Building a nanobody against a VapC family toxin from Moraxella

The target is a VapC family toxin from Moraxella, the toxin half of a type II toxin-antitoxin system; the sequence shown may be one domain of it. VapC toxins are generally RNA-cutting enzymes held in check by a partner antitoxin.

Target sequence: MKTPILLDSNIIIYTTNPEYGFLFEKLKPYQLSASKVSVIEVLGFHQLEPIDKTEYELFFNEIQLYDIDDKIIQKATEFRQAKKMSLGDAIILATAVIYQLPLMTRNTKDFEWIDDLTIINPFNVQ

The binder is a nanobody, a single antibody domain that meets its target mainly through three loops, CDR1 to CDR3. Residues are numbered straight along each chain as shown, not by an antibody scheme.

Starting design: QVQLQESGGGLVQPGGSLRLSCAASGSIGSKYYMGWYRQAPGKQREPVAISLSADSAIYAEPVKGRFTISRDNAQNKVYLQMNSLKPEDTAVYYCWLRYSGSIPKSWGQGTQVTVSS

Computed backbone of the complex, before any changes:
């Protein structure tokens, strides 16, 4: 049984880049999930080539996606009032907190101010 | 666990053709995607083609109309027919496989394609 985890948008982007092939070993122990805000951030990139978009769509079809519903919106609003952060980061953080998910991100300092949140940086193996 | 082996690379004149093959072995499930990436000298790997199903594929813009991906599900092979080759197609070509419901891709070791007069 795999441990659930929430991915930030940049982790998802890294998964299609063969240069970051080590990520596959880091991701194997987990049941992967993402916020639907990551669908917008990844698939909405204006320079995204159609074949890359298809690859991301295949990835998103294989993981659990969390809706941006009213409780997520309310919690994300609270976080943005408490700390300067982007809209996307606030929604991802709210999702992690409400669903009690560990958060995988390369940018841990944006999220470490939250008590009781498990943060995993897959690049933290120097 | 699946192992991938590419073949069919080589030296070809501009305007020529090559057919790459990728054989998958090991424990292969019933639903998977296969595709090709390439890496030119000094550049990052870039996607070339994805076989979405027996009848459906998507191609990178630089190769549309010139390259055709196909697969033989009975033999667990994918092919890349490369026509009208150009010097800018020179690269190491890698095949990959990803099972539905699995995030990690399996990668081959690559096969060199060189387009030069």
């Amino acid at each position: 049984m795999k441990t659930p985890i929430l991915l930030d948008s940049n982790i998802i982007i890294y998964t299609t880049n063969p240069e970051y092939g080590f990520l596959f070993e880091k991701l194997k122990p987990y049941q992967l999930s993402a916020s639907k805000v990551s669908v917008i951030e990844v698939l909405g990139f204006h320079q995204l080539e159609p074949i890359d978009k298809t690859e991301y769509e295949l990835f998103f079809n294989e993981i659990q996606l969390y809706d941006i519903d009213d409780k997520i919106i309310q919690k994300a609003t609270e976080f943005r009032q408490a700390k300067k952060m982007s809209l996307g980061d606030a929604i991802i953080l709210a999702t992690a907190v409400i669903y009690q998910l560990p958060l995988m991100t390369r940018n841990t300092k944006d999220f470490e101010w939250i008590d009781d949140l498990t943060i995993i940086n897959p690049f933290n193996v120097q | 666990q699946v192992q991938l082996q590419e073949s069919g690379g080589g030296l070809v004149q501009p305007g020529g053709s090559l057919r790459l093959s990728c054989a998958a072995s090991g424990s292969i499930g019933s639903k998977y995607y296969m595709g090709w990436y390439r890496q030119a000298p000094g550049k990052q790997r870039e996607p070339v083609a994805i076989s979405l199903s027996a009848d459906s594929a998507i191609y990178a813009e630089p190769v549309k109309g010139r390259f055709t991906i196909s697969r033989d599900n009975a033999q667990n092979k994918v092919y890349l027919q490369m026509n009208s080759l150009k010097p800018e197609d020179t690269a190491v070509y890698y095949c990959w496989l990803r099972y539905s419901g699995s995030i990690p891709k399996s990668w081959g070791q690559g096969t060199q394609v060189t387009v030069s007069s």

Every structure and every outcome described here is computed; nothing has been measured in a laboratory.

In the starting model, the nanobody lies across several helices of the toxin. From CDR1, the binder's Tyr33 rests against the target's Leu58. In CDR2, Ile50 and Ile58 cover the target's Ile51, and Leu52 meets Leu58. CDR3 reaches furthest: Ser100 hydrogen-bonds to the target's Glu62, Ile103 sits against Leu32 and Phe59, Pro104 touches Phe24, and Lys105 forms a salt bridge with Glu55. The framework helps too, with Tyr37 hydrogen-bonding to Glu55 and to the backbone of Thr16, and Trp107 lying against Pro18. The site is thus a mix of greasy patches and acidic side chains.

Each mutant below is compared with the parent, meaning the best design up to that point.

1. The first mutant is I50K/Y59V/S100H. In the parent, Ile50 lies against the target's Ile51 and Glu55, Tyr59 only grazes Ile51, and Ser100 hydrogen-bonds to Glu62. The mutant ranks far lower, so the parent stays. The model gives no dependable placement for it, so its new contacts can't be read. One likely problem is lysine at 50, which sets a charged, water-loving group where a greasy side chain had covered Ile51. With three changes made together, the blame can't be assigned.

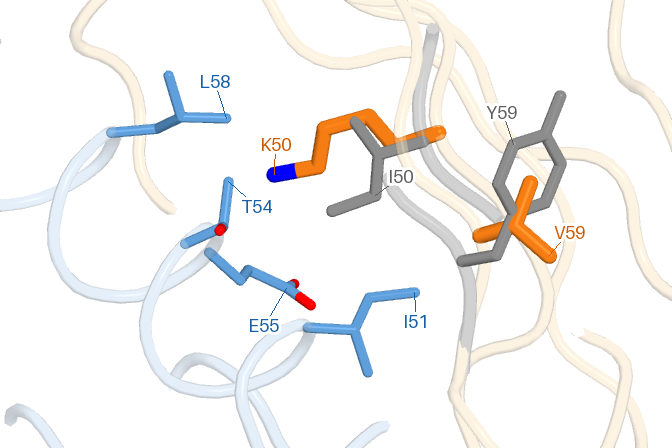
I50K and Y59V laid onto the earlier design's pose, with the old side chains in gray, the new ones in orange and the target's Ile51, Thr54, Glu55 and Leu58 in blue. These views use one predicted model apiece and draw its polar contacts as dashes; the text goes by what most predictions agree on, which may be fewer bonds.

2. Next comes I50V/L52E/P104T. Ile50 covers Ile51 and Glu55, Leu52 meets the target's Leu58, and Pro104 touches Phe24. The combination is computed to be unfavorable, and the parent is kept. Again the predicted complex is too uncertain to show what the new side chains do. Glutamate at 52 is a plausible culprit, since it would point a negative charge at greasy Leu58, but the other two changes may also contribute.

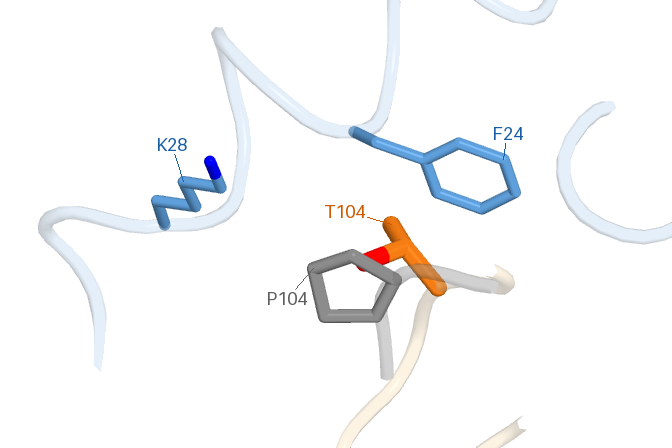
P104T laid onto the earlier design's pose, near the target's Phe24 and Lys28.

3. S100G is a single change in CDR3. It removes the serine side chain that hydrogen-bonds to the target's Glu62. This mutant ranks lower than the parent, which remains in place. Because it stands alone, the result belongs to this change, although the modelled pose is too unsure to reveal the mechanism. Glycine, with no side chain at all, leaves the loop more flexible, and that may be part of the cost.

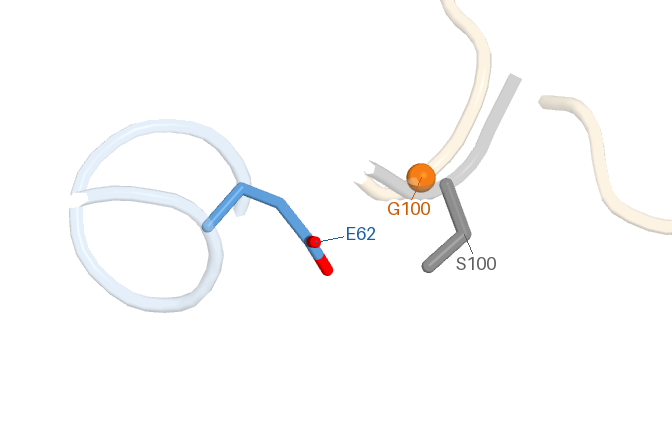
S100G beside the target's Glu62.

4. L52V/I58F/S100D alters two CDR2 residues and one in CDR3. Leu52 touches Leu58 of the target, Ile58 lies over Ile51 and Thr54, and Ser100 bonds to Glu62. The prediction is harmful, and the parent carries on. No trustworthy set of new contacts emerges. Aspartate at 100 would bring a negative charge toward the negative Glu62, and like charges repel, so this is a reasonable suspect. The shorter valine and bulkier phenylalanine remain possible causes too.

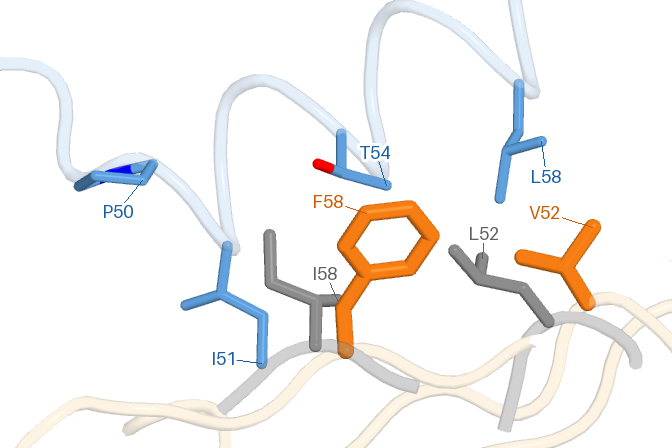
L52V and I58F near the target's Pro50, Ile51, Thr54 and Leu58.

5. Y59P/S100N pairs a CDR2 change with another at position 100. Tyr59 makes only slight contact with Ile51, while Ser100 holds its hydrogen bond to Glu62. The pair is computed to be unfavorable, leaving the parent unchanged. Asparagine is polar like serine, so a simple loss of polarity doesn't account for the drop. The complex isn't predicted clearly enough to say more, or to separate the two changes.

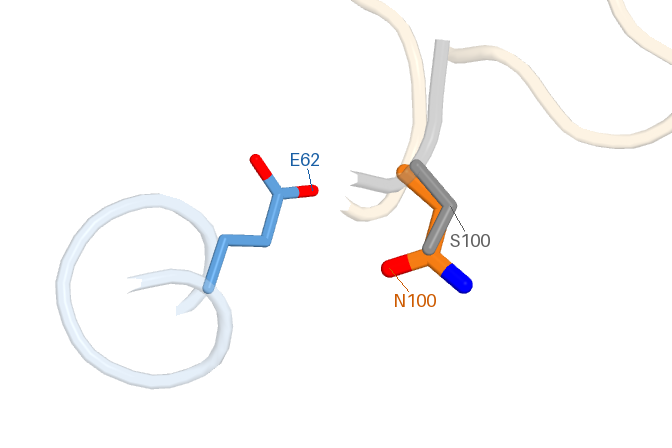
S100N beside the target's Glu62.

6. In I50W/P104L, both old residues have greasy contacts: Ile50 with Ile51 and the carbon chain of Glu55, and Pro104 with Phe24. The mutant ranks lower, and the parent is retained. Both replacements are themselves greasy, so greasiness alone isn't enough here. Tryptophan is much larger than isoleucine and may crowd the space beside Ile51, but the uncertain pose leaves this untested, and leucine at 104 could share the blame.

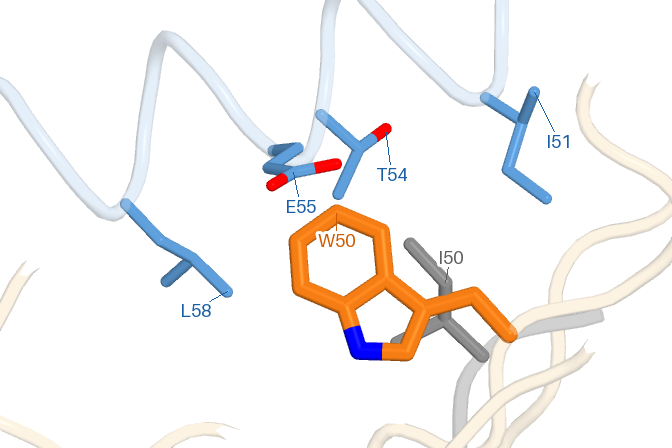
I50W near the target's Ile51, Thr54, Glu55 and Leu58.

7. I50T/Y59D returns to the same stretch of the binder. Ile50 covers Ile51 and Glu55; Tyr59 sits at the edge of Ile51. Together these changes are predicted to be harmful, so neither is carried forward. The model can't settle on where the mutant binds. Threonine offers less greasy surface to Ile51 than isoleucine does, which may weaken the fit, though aspartate at 59 can't be cleared.

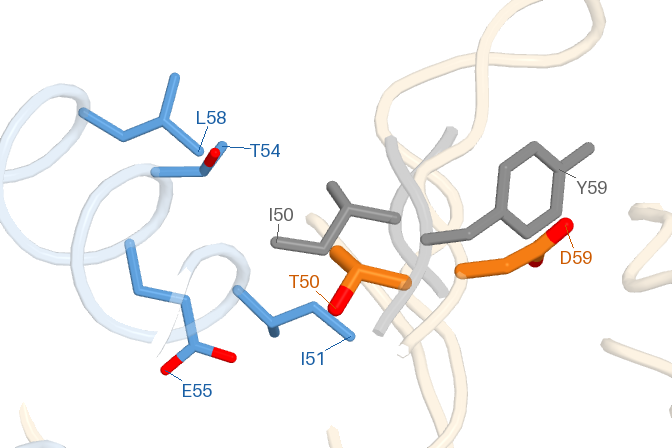
I50T and Y59D near the target's Ile51, Thr54, Glu55 and Leu58.

8. L52S/Y59H/P104L changes three positions. Leu52 rests on Leu58, Tyr59 lightly meets Ile51, and Pro104 touches Phe24. The outcome is computed to be unfavorable, and the parent stands. As no reliable interface is predicted, the reason stays tentative: serine is small and polar, and would give Leu58 much less greasy surface than leucine. The histidine and leucine changes are not isolated.

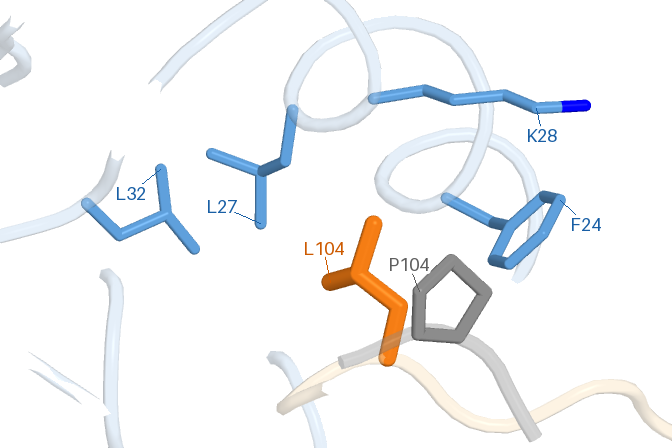
P104L near the target's Phe24, Leu27, Lys28 and Leu32.

9. A54E/S100A/P104Y mixes a residue with no steady target contact, Ala54, with two that have one: Ser100, bonded to Glu62, and Pro104, against Phe24. This mutant ranks far higher and becomes the new parent. Glu54 still makes no steady contact, and Ala100 makes none either, so the serine's hydrogen bond is dispensable in this combination. Tyr104 touches both Phe24 and Lys28, probably because it is larger than proline. Elsewhere, Arg45 gains a salt bridge with the target's Asp52 and a hydrogen bond to the backbone of Thr16, while the backbone of Gly101 loses its bond to Glu62. The gain belongs to the trio, not to any one member.

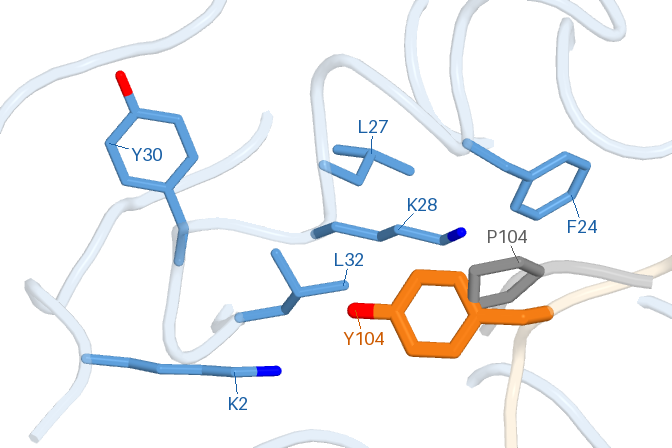
P104Y near target residues including Phe24, Lys28 and Leu32.

10. I58T/Y104Q starts from that new parent. Ile58 lies over the target's Ile51 and Thr54, and Tyr104 touches Phe24 and Lys28. The pair is predicted to be helpful, and both changes are carried forward. Thr58 now sits against Pro50 and Ile51 and hydrogen-bonds to Thr54; threonine is part greasy and part polar, which may suit this mixed spot. Gln104 keeps Phe24 but gives up Lys28. Arg45 loses its bonds to Thr16 and Asp52, while Tyr37 shows a hydrogen bond to Glu55. The two changes can't be scored separately.

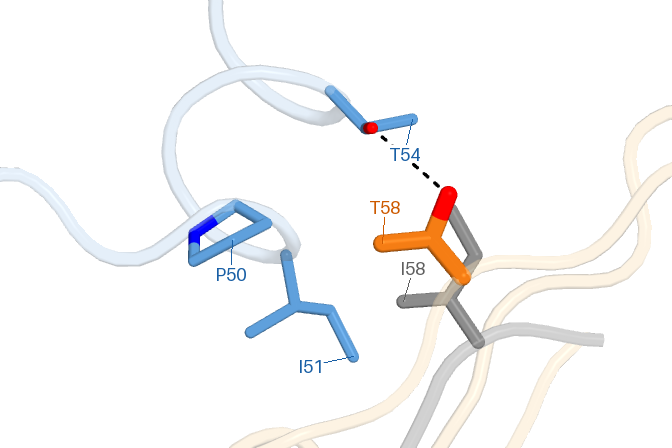
I58T near the target's Pro50, Ile51 and Thr54.

11. Y33F tests a single atom group, the hydroxyl of Tyr33, whose ring rests on the target's Leu58. The change is predicted to be harmless: the mutant ranks about level with the parent, which is kept. Phe33 makes the same contact with Leu58. The likely reading is that the aromatic ring matters here more than the hydroxyl.

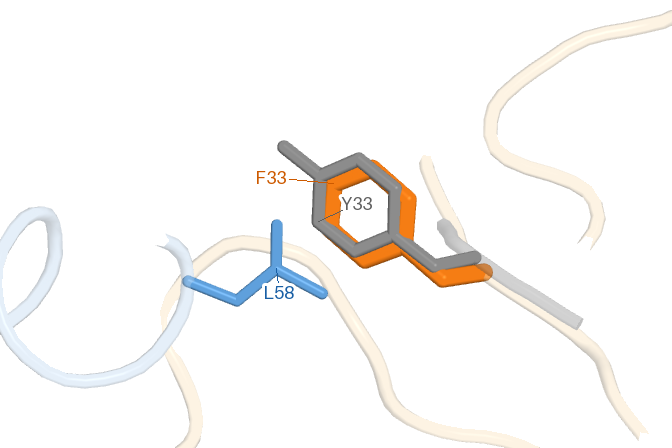
Y33F beside the target's Leu58.

12. R98P replaces an arginine in CDR3 that lies along Leu58 and forms a salt bridge with the target's Glu62. It ranks far lower, and the parent remains. With this one change, the model no longer places the binder with confidence. Proline has no charge to pair with Glu62, which is the probable reason for at least part of the loss.

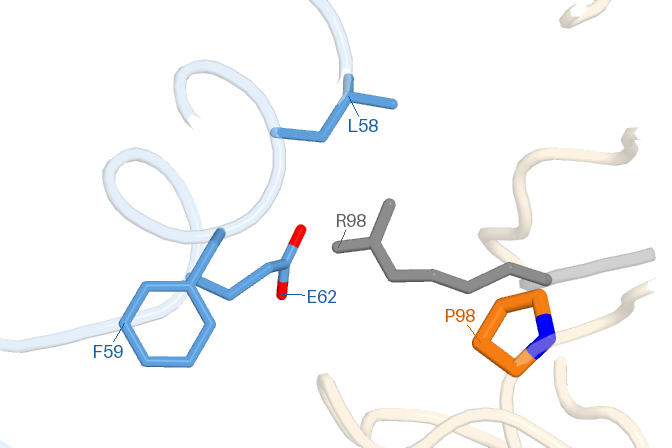
R98P near the target's Leu58, Phe59 and Glu62.

13. Y99N changes the neighboring residue, a tyrosine with no steady contact to the target. This single change is computed to be favorable, and the mutant becomes the parent. Asn99 doesn't touch the target either, and the only listed difference is a loss, as Gln44 no longer rests against Glu19. The contacts therefore don't explain the gain.

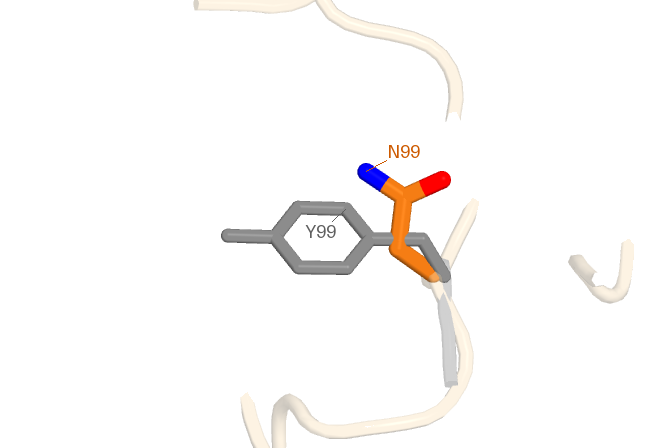
Y99N, with no target residue close enough to be drawn.

14. R98K/K105E alters two charged CDR3 residues. Arg98 hydrogen-bonds to the backbone of Leu58, lies along its side chain and pairs with Glu62; Lys105 pairs with Glu55. The mutant ranks far lower, and the parent is unchanged. The nanobody is now modelled in a different pose, where Lys98 touches Phe24 and Glu105 forms a salt bridge with the target's Lys28. Reversing the charge at 105 would set it against Glu55 in the old pose, which may help explain the shift, but the lysine at 98 isn't separated from it.

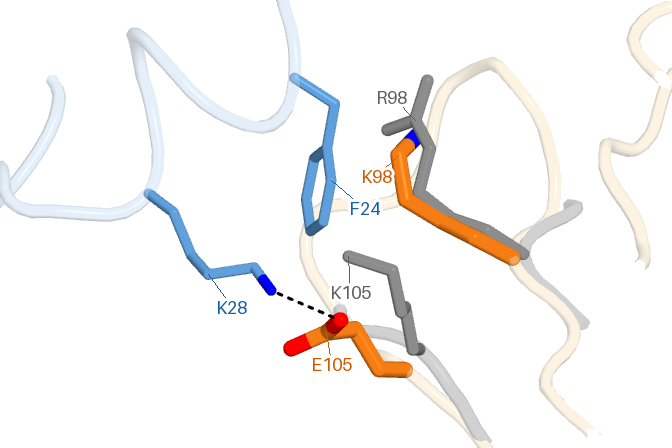
R98K and K105E, with the old binder laid onto the new pose, near the target's Phe24 and Lys28.

15. Y33W/Y59M changes Tyr33, which rests on Leu58, and Tyr59, which only brushes Ile51. Together they are predicted to be strongly harmful, and the parent stays. Yet Trp33 still meets Leu58, and Met59 still brushes Ile51; the listed loss is Ile103's contact with Glu62. Tryptophan's extra bulk may disturb the fit, but the contacts don't account for so large a drop.

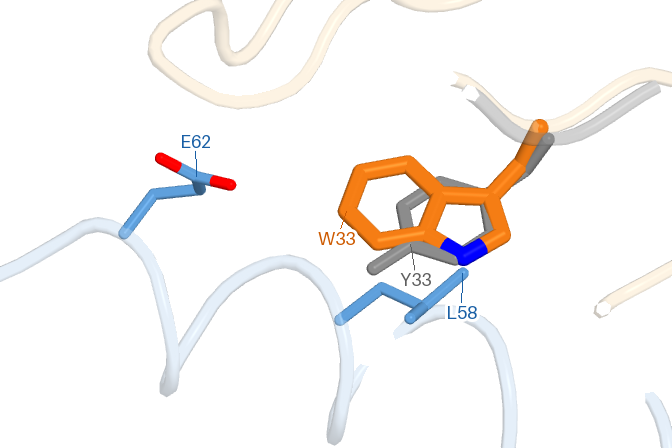
Y33W near the target's Leu58 and Glu62.

The best design overall is the mutant from trial 13, which carries A54E, I58T, Y99N, S100A and P104Q relative to the start. It is predicted to rank far above the starting design, with a confidently modelled interface.

Final design: QVQLQESGGGLVQPGGSLRLSCAASGSIGSKYYMGWYRQAPGKQREPVAISLSEDSATYAEPVKGRFTISRDNAQNKVYLQMNSLKPEDTAVYYCWLRNAGSIQKSWGQGTQVTVSS

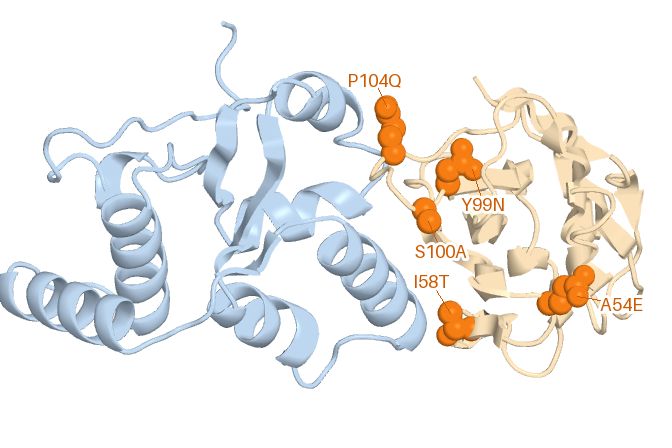
The whole final complex, with the target in pale blue, the binder in pale orange and the side chains that differ from the start as orange spheres.

What this target wants, according to the predictions, is greasy cover with positive charge placed at its acidic side chains. Arg98 looks central: it meets Leu58 and Glu62, proline there is strongly disfavored, and lysine fails in company with K105E. Lys105 faces Glu55, so a positive side chain makes sense, though its reversal was never tried alone.

Position 33 favors an aromatic ring against Leu58. Tyrosine and phenylalanine rank alike, while tryptophan did poorly alongside Y59M. At 50 and 52, the predictions favor keeping isoleucine and leucine against Ile51 and Leu58; every replacement ranked lower, but always with other changes. The same doubt applies to keeping Tyr59. Ile103, never varied, fills a greasy area formed by Phe24, Leu27, Leu32 and Phe59, and is a sensible residue to leave alone.

Other positions are more open. Threonine at 58 and glutamine at 104 arrived together in a better design, whereas phenylalanine at 58 and threonine or leucine at 104 appeared only in poorer combinations. At 100, alanine works within a successful trio, but glycine alone is disfavored, and aspartate, asparagine and histidine came with losses. Asn99 is favored without touching the target, a reminder that contacts don't explain every gain. The main things to avoid are losing the positive charge at 98 and putting negative charge near Glu55 or Glu62.